# Reading an antibody interface on a dinitrogenase iron-molybdenum cofactor protein

A loop aspartate, ringed by the antibody's light chain, is the most distinctive residue of this site. It belongs to a dinitrogenase iron-molybdenum cofactor protein from Eubacteriales, our target.

Target sequence: MKIAVTYENEQIFQHFGHCEAFKVYEVENSKVLSSQVVGTGGSGHEALAVFLKNLGVETLICGGIGGGARTALAQAGIELYPGASGNADEAVDALLKGNLAYDPDTMCNHHHEGGEHSCHGHGGSCSH

Starting antibody Fv: VH: QVQLVQSGAEVKKPGASVKVSCKASGYNITRYYINWMRQAPGQGLEWMGWIKLRLGNTKYADKFQGRVTFTLDTSISTAYMELSRLRSDDTAVYYCARGGGWAPQLLAYWGQGTLVTVSS VL: DVVMTQSPLSLPVTLGQPASISCRSSQSLLLSSGNSALHWYLQKPGQSPQLLIYKASNRASGVPDRFSGSGSGTDFTLKISRVEAEDVGVYYCMQNLNMRATFGQGTKLEIK

A model of the two together, with the target as the first chain:
């Protein structure tokens, strides 16, 4: 599987929509097999979500991110770990070990996390 | 709606193993963390860990490391917790719970609990 | 590991009066977003726990507005403005920093 991190100079880049590179990790059996830095060639949350989907990315670690980007990533089937900071390689290792520091989405973009209802099929809730 | 239905009560002898099931409905079990907790009679809640299929990883609380195993059977939308080498102090109600969204331990949906009694 | 300490452990309250429960963590639960990884649960007699408050101050769906949460970092409070008979049970704070979880000891709320 592939995990991506919004990336600049070994660090997690903090502004998803302005991200110019991702570090993409090949992971098998909870181990990193290889990694590479890939330039995006563009910006904007919809373009970046499509870019990641076309790379076969299944999981994204990032810093700050807006609601439109969360929606675009969900539509691309990409699992999101937002609100992370620090070294990119260390964040991937922490995610695989189950001790990543991040700010979990308390709800799908339009609903309360703690009172999550089953998504009732309206576009105002998280992707069904 | 989202429901988690657990297997029935079990009585075990010390040294045996128990496997508690948690059947999910109303969502895709592979997209969310499943957490396991237990509660000894008259005691507080204790987190045991979680499983997430997409990443292929598990997290066990240190106390249970080496004795507990979490698995998923996606074909029947069922999570399992197996606790081995049972002792009398493993007598408890065991709960499964699903996190909401991407939050693995924000435990919005709980199973009804499974009483496991360990006695000789 | 993060230790969660609740106070009081037993809380008898007269019906219709306010109640307040304290929760302290051994380390800061503050996330880079400014939110705190602290949540409150109620376990009513004979029931599974239910989420009341998430990220310190947000009420879960269907939770009455007489419940409120406050605090940040290490010190948190759950308040019930006017206790009703249905509020009886054990209240737990829980932290979920770093993909782990720790519950407080619980506070048993009873009508006296």
């Amino acid at each position: 599987m592939k995990i991506a991190v919004t990336y600049e100079n070994e660090q997690i880049f903090q502004h998803f929509g302005h991200c110019e590179a991702f570090k993409v990790y090949e992971v098998e059996n909870s181990k990193v097999l290889s990694s590479q830095v890939v330039g995006t060639g563009g910006s904007g949350h919809e373009a970046l979500a499509v870019f990641l989907k076309n790379l076969g990315v299944e999981t994204l670690i990032c810093g700050g991110i807006g609601g439109g980007a969360r929606t675009a990533l969900a539509q691309a089937g990409i699992e999101l770990y937002p609100g992370a900071s620090g070294n990119a390689d260390e964040a991937v290792d922490a995610l695989l070990k189950g001790n990543l520091a991040y700010d979990p989405d308390t709800m799908c973009n339009h609903h309360h996390e703690g009172g999550e209802h089953s998504c009732h099929g309206h576009g105002g809730s998280c992707s069904h | 709606q989202v429901q988690l239905v657990q297997s029935g009560a079990e009585v075990k002898k010390p040294g045996a193993s128990v496997k508690v099931s948690c059947k999910a409905s109303g969502y895709n079990i592979t997209r969310y963390y499943i957490n396991w907790m237990r509660q000894a009679p008259g005691q507080g809640l204790e987190w045991m860990g979680w499983i997430k299929l997409r990443l292929g990883n598990t997290k066990y609380a240190d106390k249970f490391q080496g004795r507990v195993t979490f698995t998923l059977d996606t074909s029947i939308s069922t999570a399992y917790m197996e606790l081995s080498r049972l002792r009398s102090d493993d007598t408890a109600v065991y709960y499964c719970a699903r996190g909401g969204g991407w939050a693995p331990q924000l435990l919005a949906y709980w199973g009804q609990g499974t009483l496991v009694t360990v006695s000789s | 590991d993060v230790v969660m300490t609740q106070s009081p452990l037993s809380l008898p309250v007269t019906l219709g009066q306010p109640a307040s429960i304290s929760c302290r963590s051994s380390q800061s639960l503050l996330l880079s977003s400014g939110n705190s990884a602290l949540h409150w649960y109620l376990q009513k007699p004979g029931q599974s726990p239910q989420l009341l408050i998430y990220k310190a101050s947000n009420r879960a769906s269907g939770v009455p507005d007489r419940f409120s949460g406050s605090g940040s970092g290490t010190d948190f409070t759950l308040k019930i403005s006017r206790v009703e008979a249905e509020d009886v049970g054990v209240y737990y704070c829980m932290q979920n920093l770093n993909m782990r979880a720790t519950f407080g000891q619980g506070t048993k709320l009873e009508i006296k």

All structures and outcomes here are computed predictions, untested by experiment. HC and LC mark the antibody's heavy and light chains, each numbered sequentially. Every mutant is made from the template, the best design so far, and compared with it.

## The polar contacts around target E79 and D103

What does HC K52H/A103S with LC S33G/N98Q do? It is predicted to impair binding severely. In the template, HC K52 forms a salt bridge with target E79, LC S33 hydrogen-bonds to target D103, and HC A103 and LC N98 supply packing. The mutant cannot be placed reliably, but a mostly neutral histidine and a glycine would plausibly forfeit both polar links.

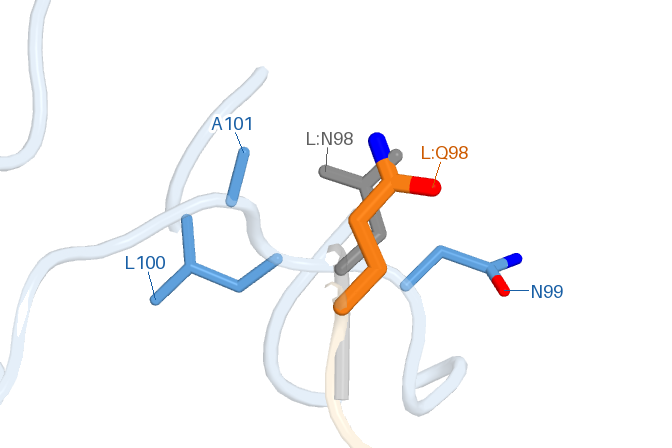
LC N98Q beside target N99, L100 and A101, with the old side chain gray, the new one orange and the target blue. Throughout, dashed lines are the polar contacts of just the one model drawn; only those that persist from model to model count as bonds in the text.

How does HC Y33I with LC S33A/R100N fare? It is predicted to bind far worse, with no dependable structure. The substitutions remove the hydroxyls through which HC Y33 bonds to target Y81 and LC S33 to target D103, a likely cost, though their shares cannot be separated.

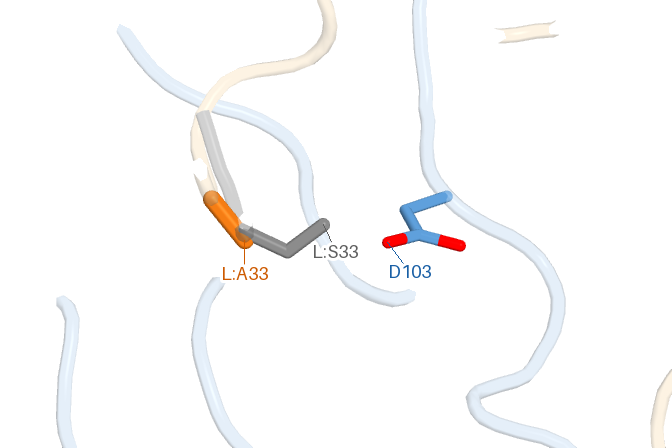
LC S33A beside target D103.

What follows from HC G101N/L106D with LC L31Y? The predicted effect is negative. The tyrosine extends LC L31's packing from target D103 to Y102, while neither new HC residue holds a contact. The antibody shifts, gaining salt bridges to target E79 and D105 but losing HC N57's bond to the target L95 backbone. Added contacts need not mean a better design.

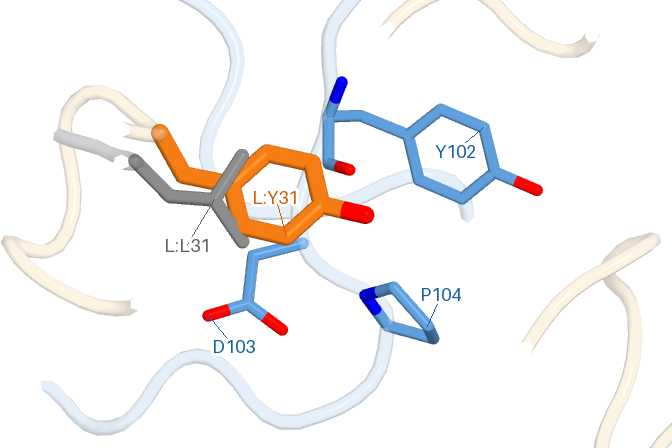
LC L31Y with target Y102, D103 and P104.

## CDR-H2 and the light-chain loops

How does HC R54Y/Y109L with LC N35Y/K55M compare? It is strongly disfavored by the calculation, and its placement is uncertain. In the template, HC R54 bonds to the target G77 backbone, while LC N35 and LC K55 hold target D103 by a hydrogen bond and a salt bridge. Removing positive charges near an acidic surface probably contributes.

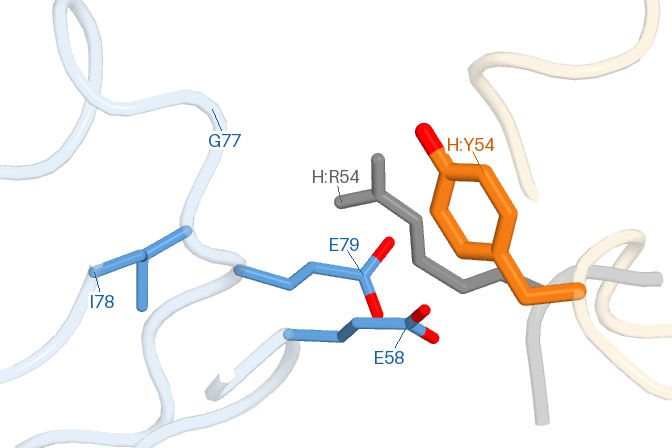
HC R54Y overlaid on the template's pose, near target E58, G77 and E79.

And HC W50L/L55Q/A103Y with LC K55H? This is predicted to weaken binding greatly. HC W50 originally rests on target G98, HC L55 on target M1 and L95, and HC A103 on target P104. With no trustworthy mutant structure, we can only infer that altered size and polarity spoil these fits, while histidine poorly replaces LC K55's charge.

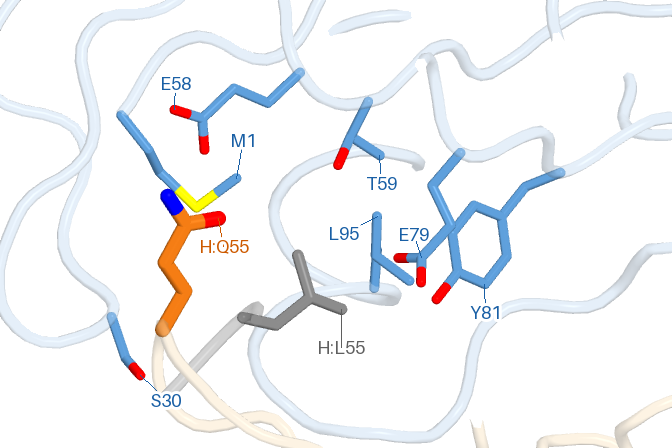
HC L55Q overlaid on the template's pose, near target M1, Y81 and L95.

What happens with HC R54Q/K59R and LC S32M? The mutant is predicted to bind worse. Hydrogen bonds from HC R54 and LC S32 to the target backbone, at G77 and G83 respectively, give way to glancing contacts. HC R59 keeps the bond to target K97 but loses the packing on G98. A new salt bridge from LC K55 to target D105 apparently fails to compensate.

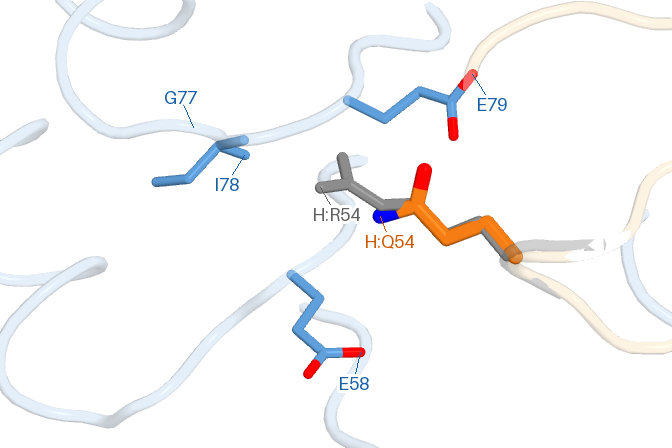
HC R54Q with target E58, G77 and E79.

Where does LC S33E/Y54L/A60S lead? It is predicted to impair binding. LC S33's hydrogen bond to target D103 disappears, and the glutamate lies against target T106 in a shifted complex, perhaps repelled by the aspartate. LC Y54L also gives up a faint contact with target T106.

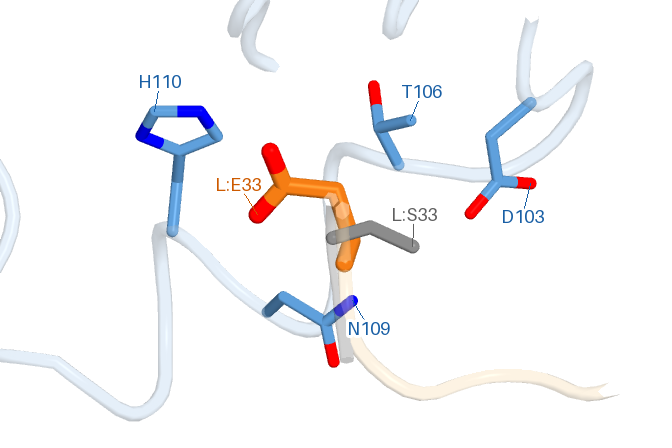
LC S33E with target D103, T106 and H110.

## CDR-H3 and the surrounding loops

What about HC W102K/P104V/A108H? It is predicted to improve binding and becomes the template. HC K102 lies against target E79, whereas the tryptophan met target L80. HC V104 only grazes the target, and HC H108 makes no lasting contact. The gain may be indirect: the antibody shifts so that HC A103 packs against target Y81 and bonds through its backbone to target Y102.

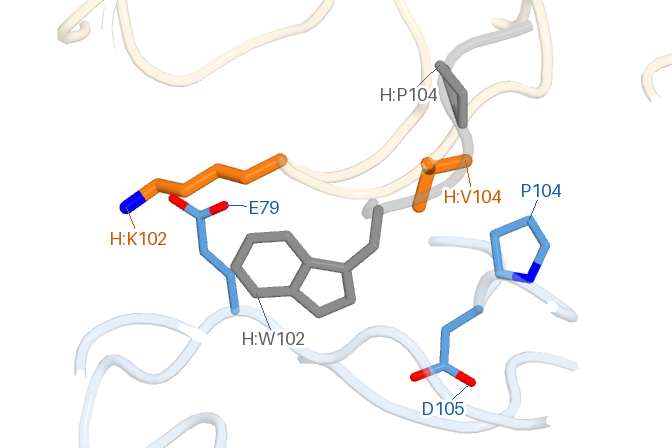
HC W102K/P104V near target E79, P104 and D105, with the earlier antibody overlaid on the mutant's pose.

How does HC R31S/N57Q/A103S with LC N35S do? It is disfavored by the calculation. HC R31's salt bridge to target E79 and LC N35's hydrogen bond to target D103 both vanish, presumably because serine is short and uncharged. HC Q57 retains its bonds to the target backbone and HC S103 adds one to target L80, but the losses seem to dominate.

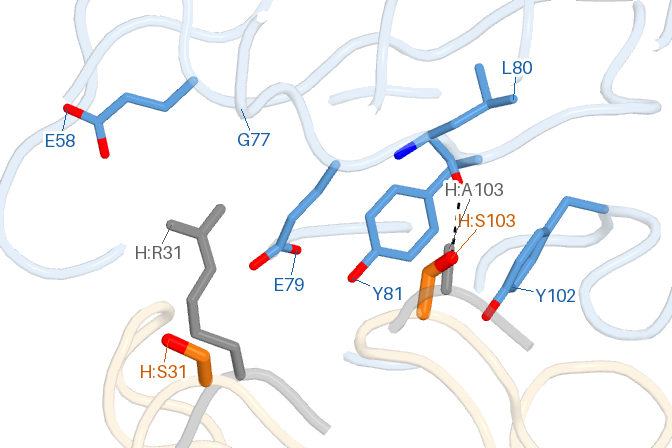
HC R31S/A103S with target E79, L80, Y81 and Y102.

What comes of HC K52E/G100E with LC L31I/S61G? The predicted effect is strongly negative, and no reliable complex emerges. HC K52E puts an acid where lysine paired with target E79, making repulsion a reasonable suspect. LC L31I may also disturb packing against target D103.

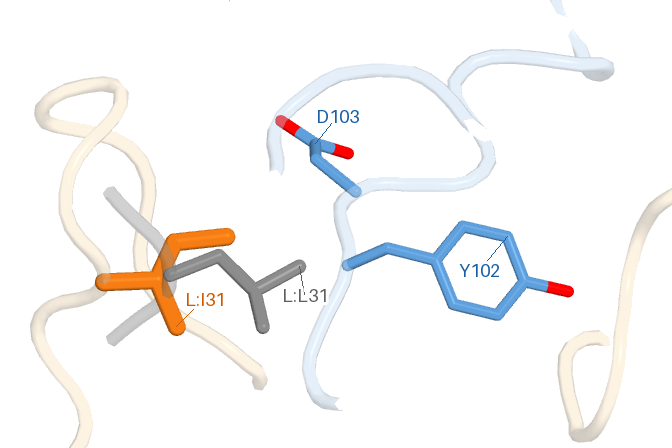
LC L31I beside target Y102 and D103.

Does HC K102H/V104Y/L106S with LC M99V help or hurt? It is predicted to weaken binding sharply, leaving the arrangement unresolved. In the template, LC M99 nestles among target L95, G98, N99, L100 and Y102, and HC L106 covers target T106. Valine and serine probably lack the reach to replace them.

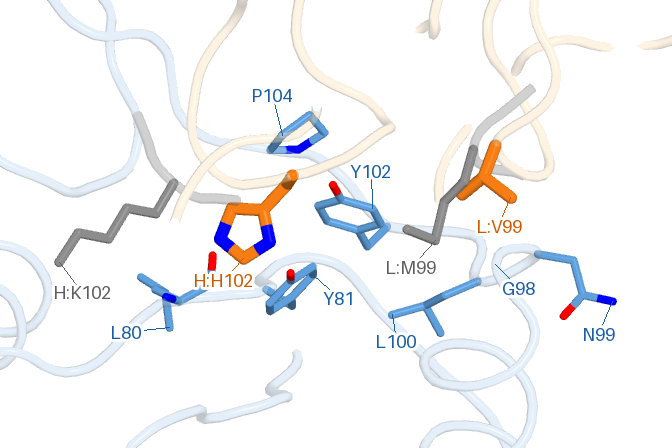
HC K102H and LC M99V overlaid on the template's pose, near target L80, G98, L100 and Y102.

What would you expect of HC Y33F/L55H/K59R with LC L31I? It is predicted to bind much worse, without a credible structure. Phenylalanine lacks the hydroxyl that HC Y33 offers target Y81, and histidine may suit the hydrophobic target M1 and L95 less well than HC L55 does. No single substitution can take the blame.

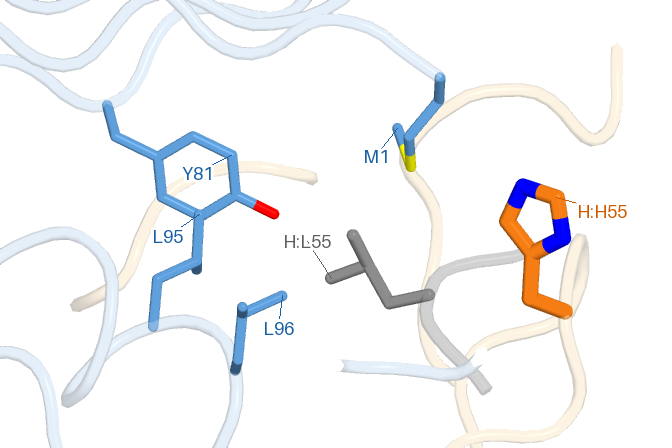
HC L55H overlaid on the template's pose, near target M1, Y81 and L95.

What is the effect of HC K102W/V104S/L107P/H108A? It is predicted to strengthen binding greatly and is carried forward. Where lysine met target E79, the restored HC W102 spreads across target G77, E79 and H110. HC S104 settles against target P104, and HC A108 against target M107. HC P107 has no steady contact, but proline restricts the backbone and may shape the loop favorably.

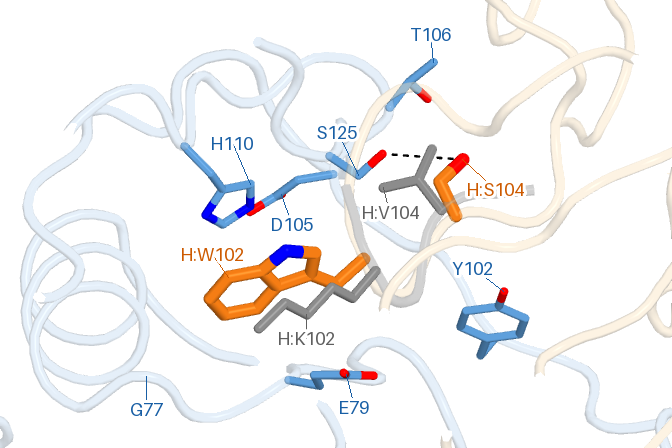
HC K102W/V104S with target G77, E79, D105 and H110.

How does HC W50N/R54K/G101M turn out? It is heavily disfavored by the calculation and cannot be positioned with confidence. The template's HC W50 covers target G98, and HC R54 now bridges target E58 and E79. Asparagine offers less surface, lysine may not span both acids, and methionine may crowd CDR-H3.

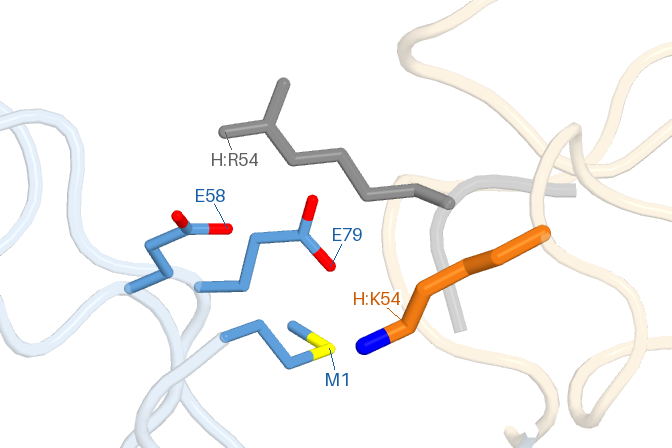
HC R54K overlaid on the template's pose, near target M1, E58 and E79.

## The whole interface

The best design is the one produced by HC K102W/V104S/L107P/H108A, and it is predicted to bind far better than the start. Because HC W102 and A108 are reversions, its net change is just HC P104S/L107P.

Its sequence: VH: QVQLVQSGAEVKKPGASVKVSCKASGYNITRYYINWMRQAPGQGLEWMGWIKLRLGNTKYADKFQGRVTFTLDTSISTAYMELSRLRSDDTAVYYCARGGGWASQLPAYWGQGTLVTVSS VL: DVVMTQSPLSLPVTLGQPASISCRSSQSLLLSSGNSALHWYLQKPGQSPQLLIYKASNRASGVPDRFSGSGSGTDFTLKISRVEAEDVGVYYCMQNLNMRATFGQGTKLEIK

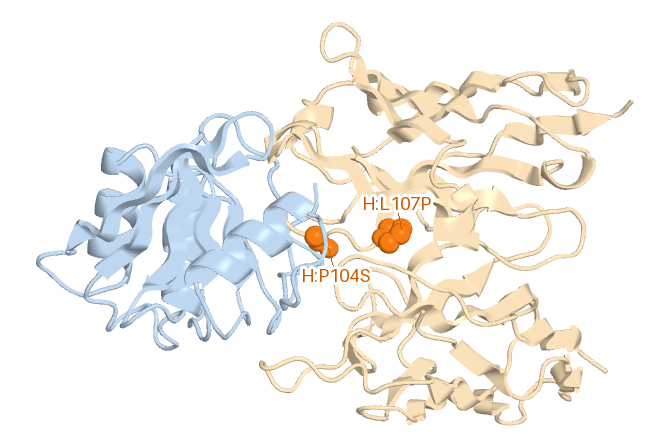
The final complex, with the target pale blue, the antibody pale orange and side chains that differ from the start as orange spheres.

The predictions favor positive side chains at HC R31, K52 and R54, facing target E79 and nearby E58. Around target D103, they favor the hydrogen-bond donors LC S33 and N35 and the charge of LC K55. HC Y33 offers a hydroxyl to target Y81, while HC N57, HC K59 and LC S32 bond to the target backbone.

Packing calls for large nonpolar side chains at HC W50, L55, W102 and L106 and at LC M99, with CDR-H3 favored when it carries HC S104 and P107 together. Since substitutions come in groups, each preference is an inference. On that basis, avoid acids facing target E79 or D103, the removal of bonding hydroxyls, and shorter or more polar residues at the hydrophobic contacts.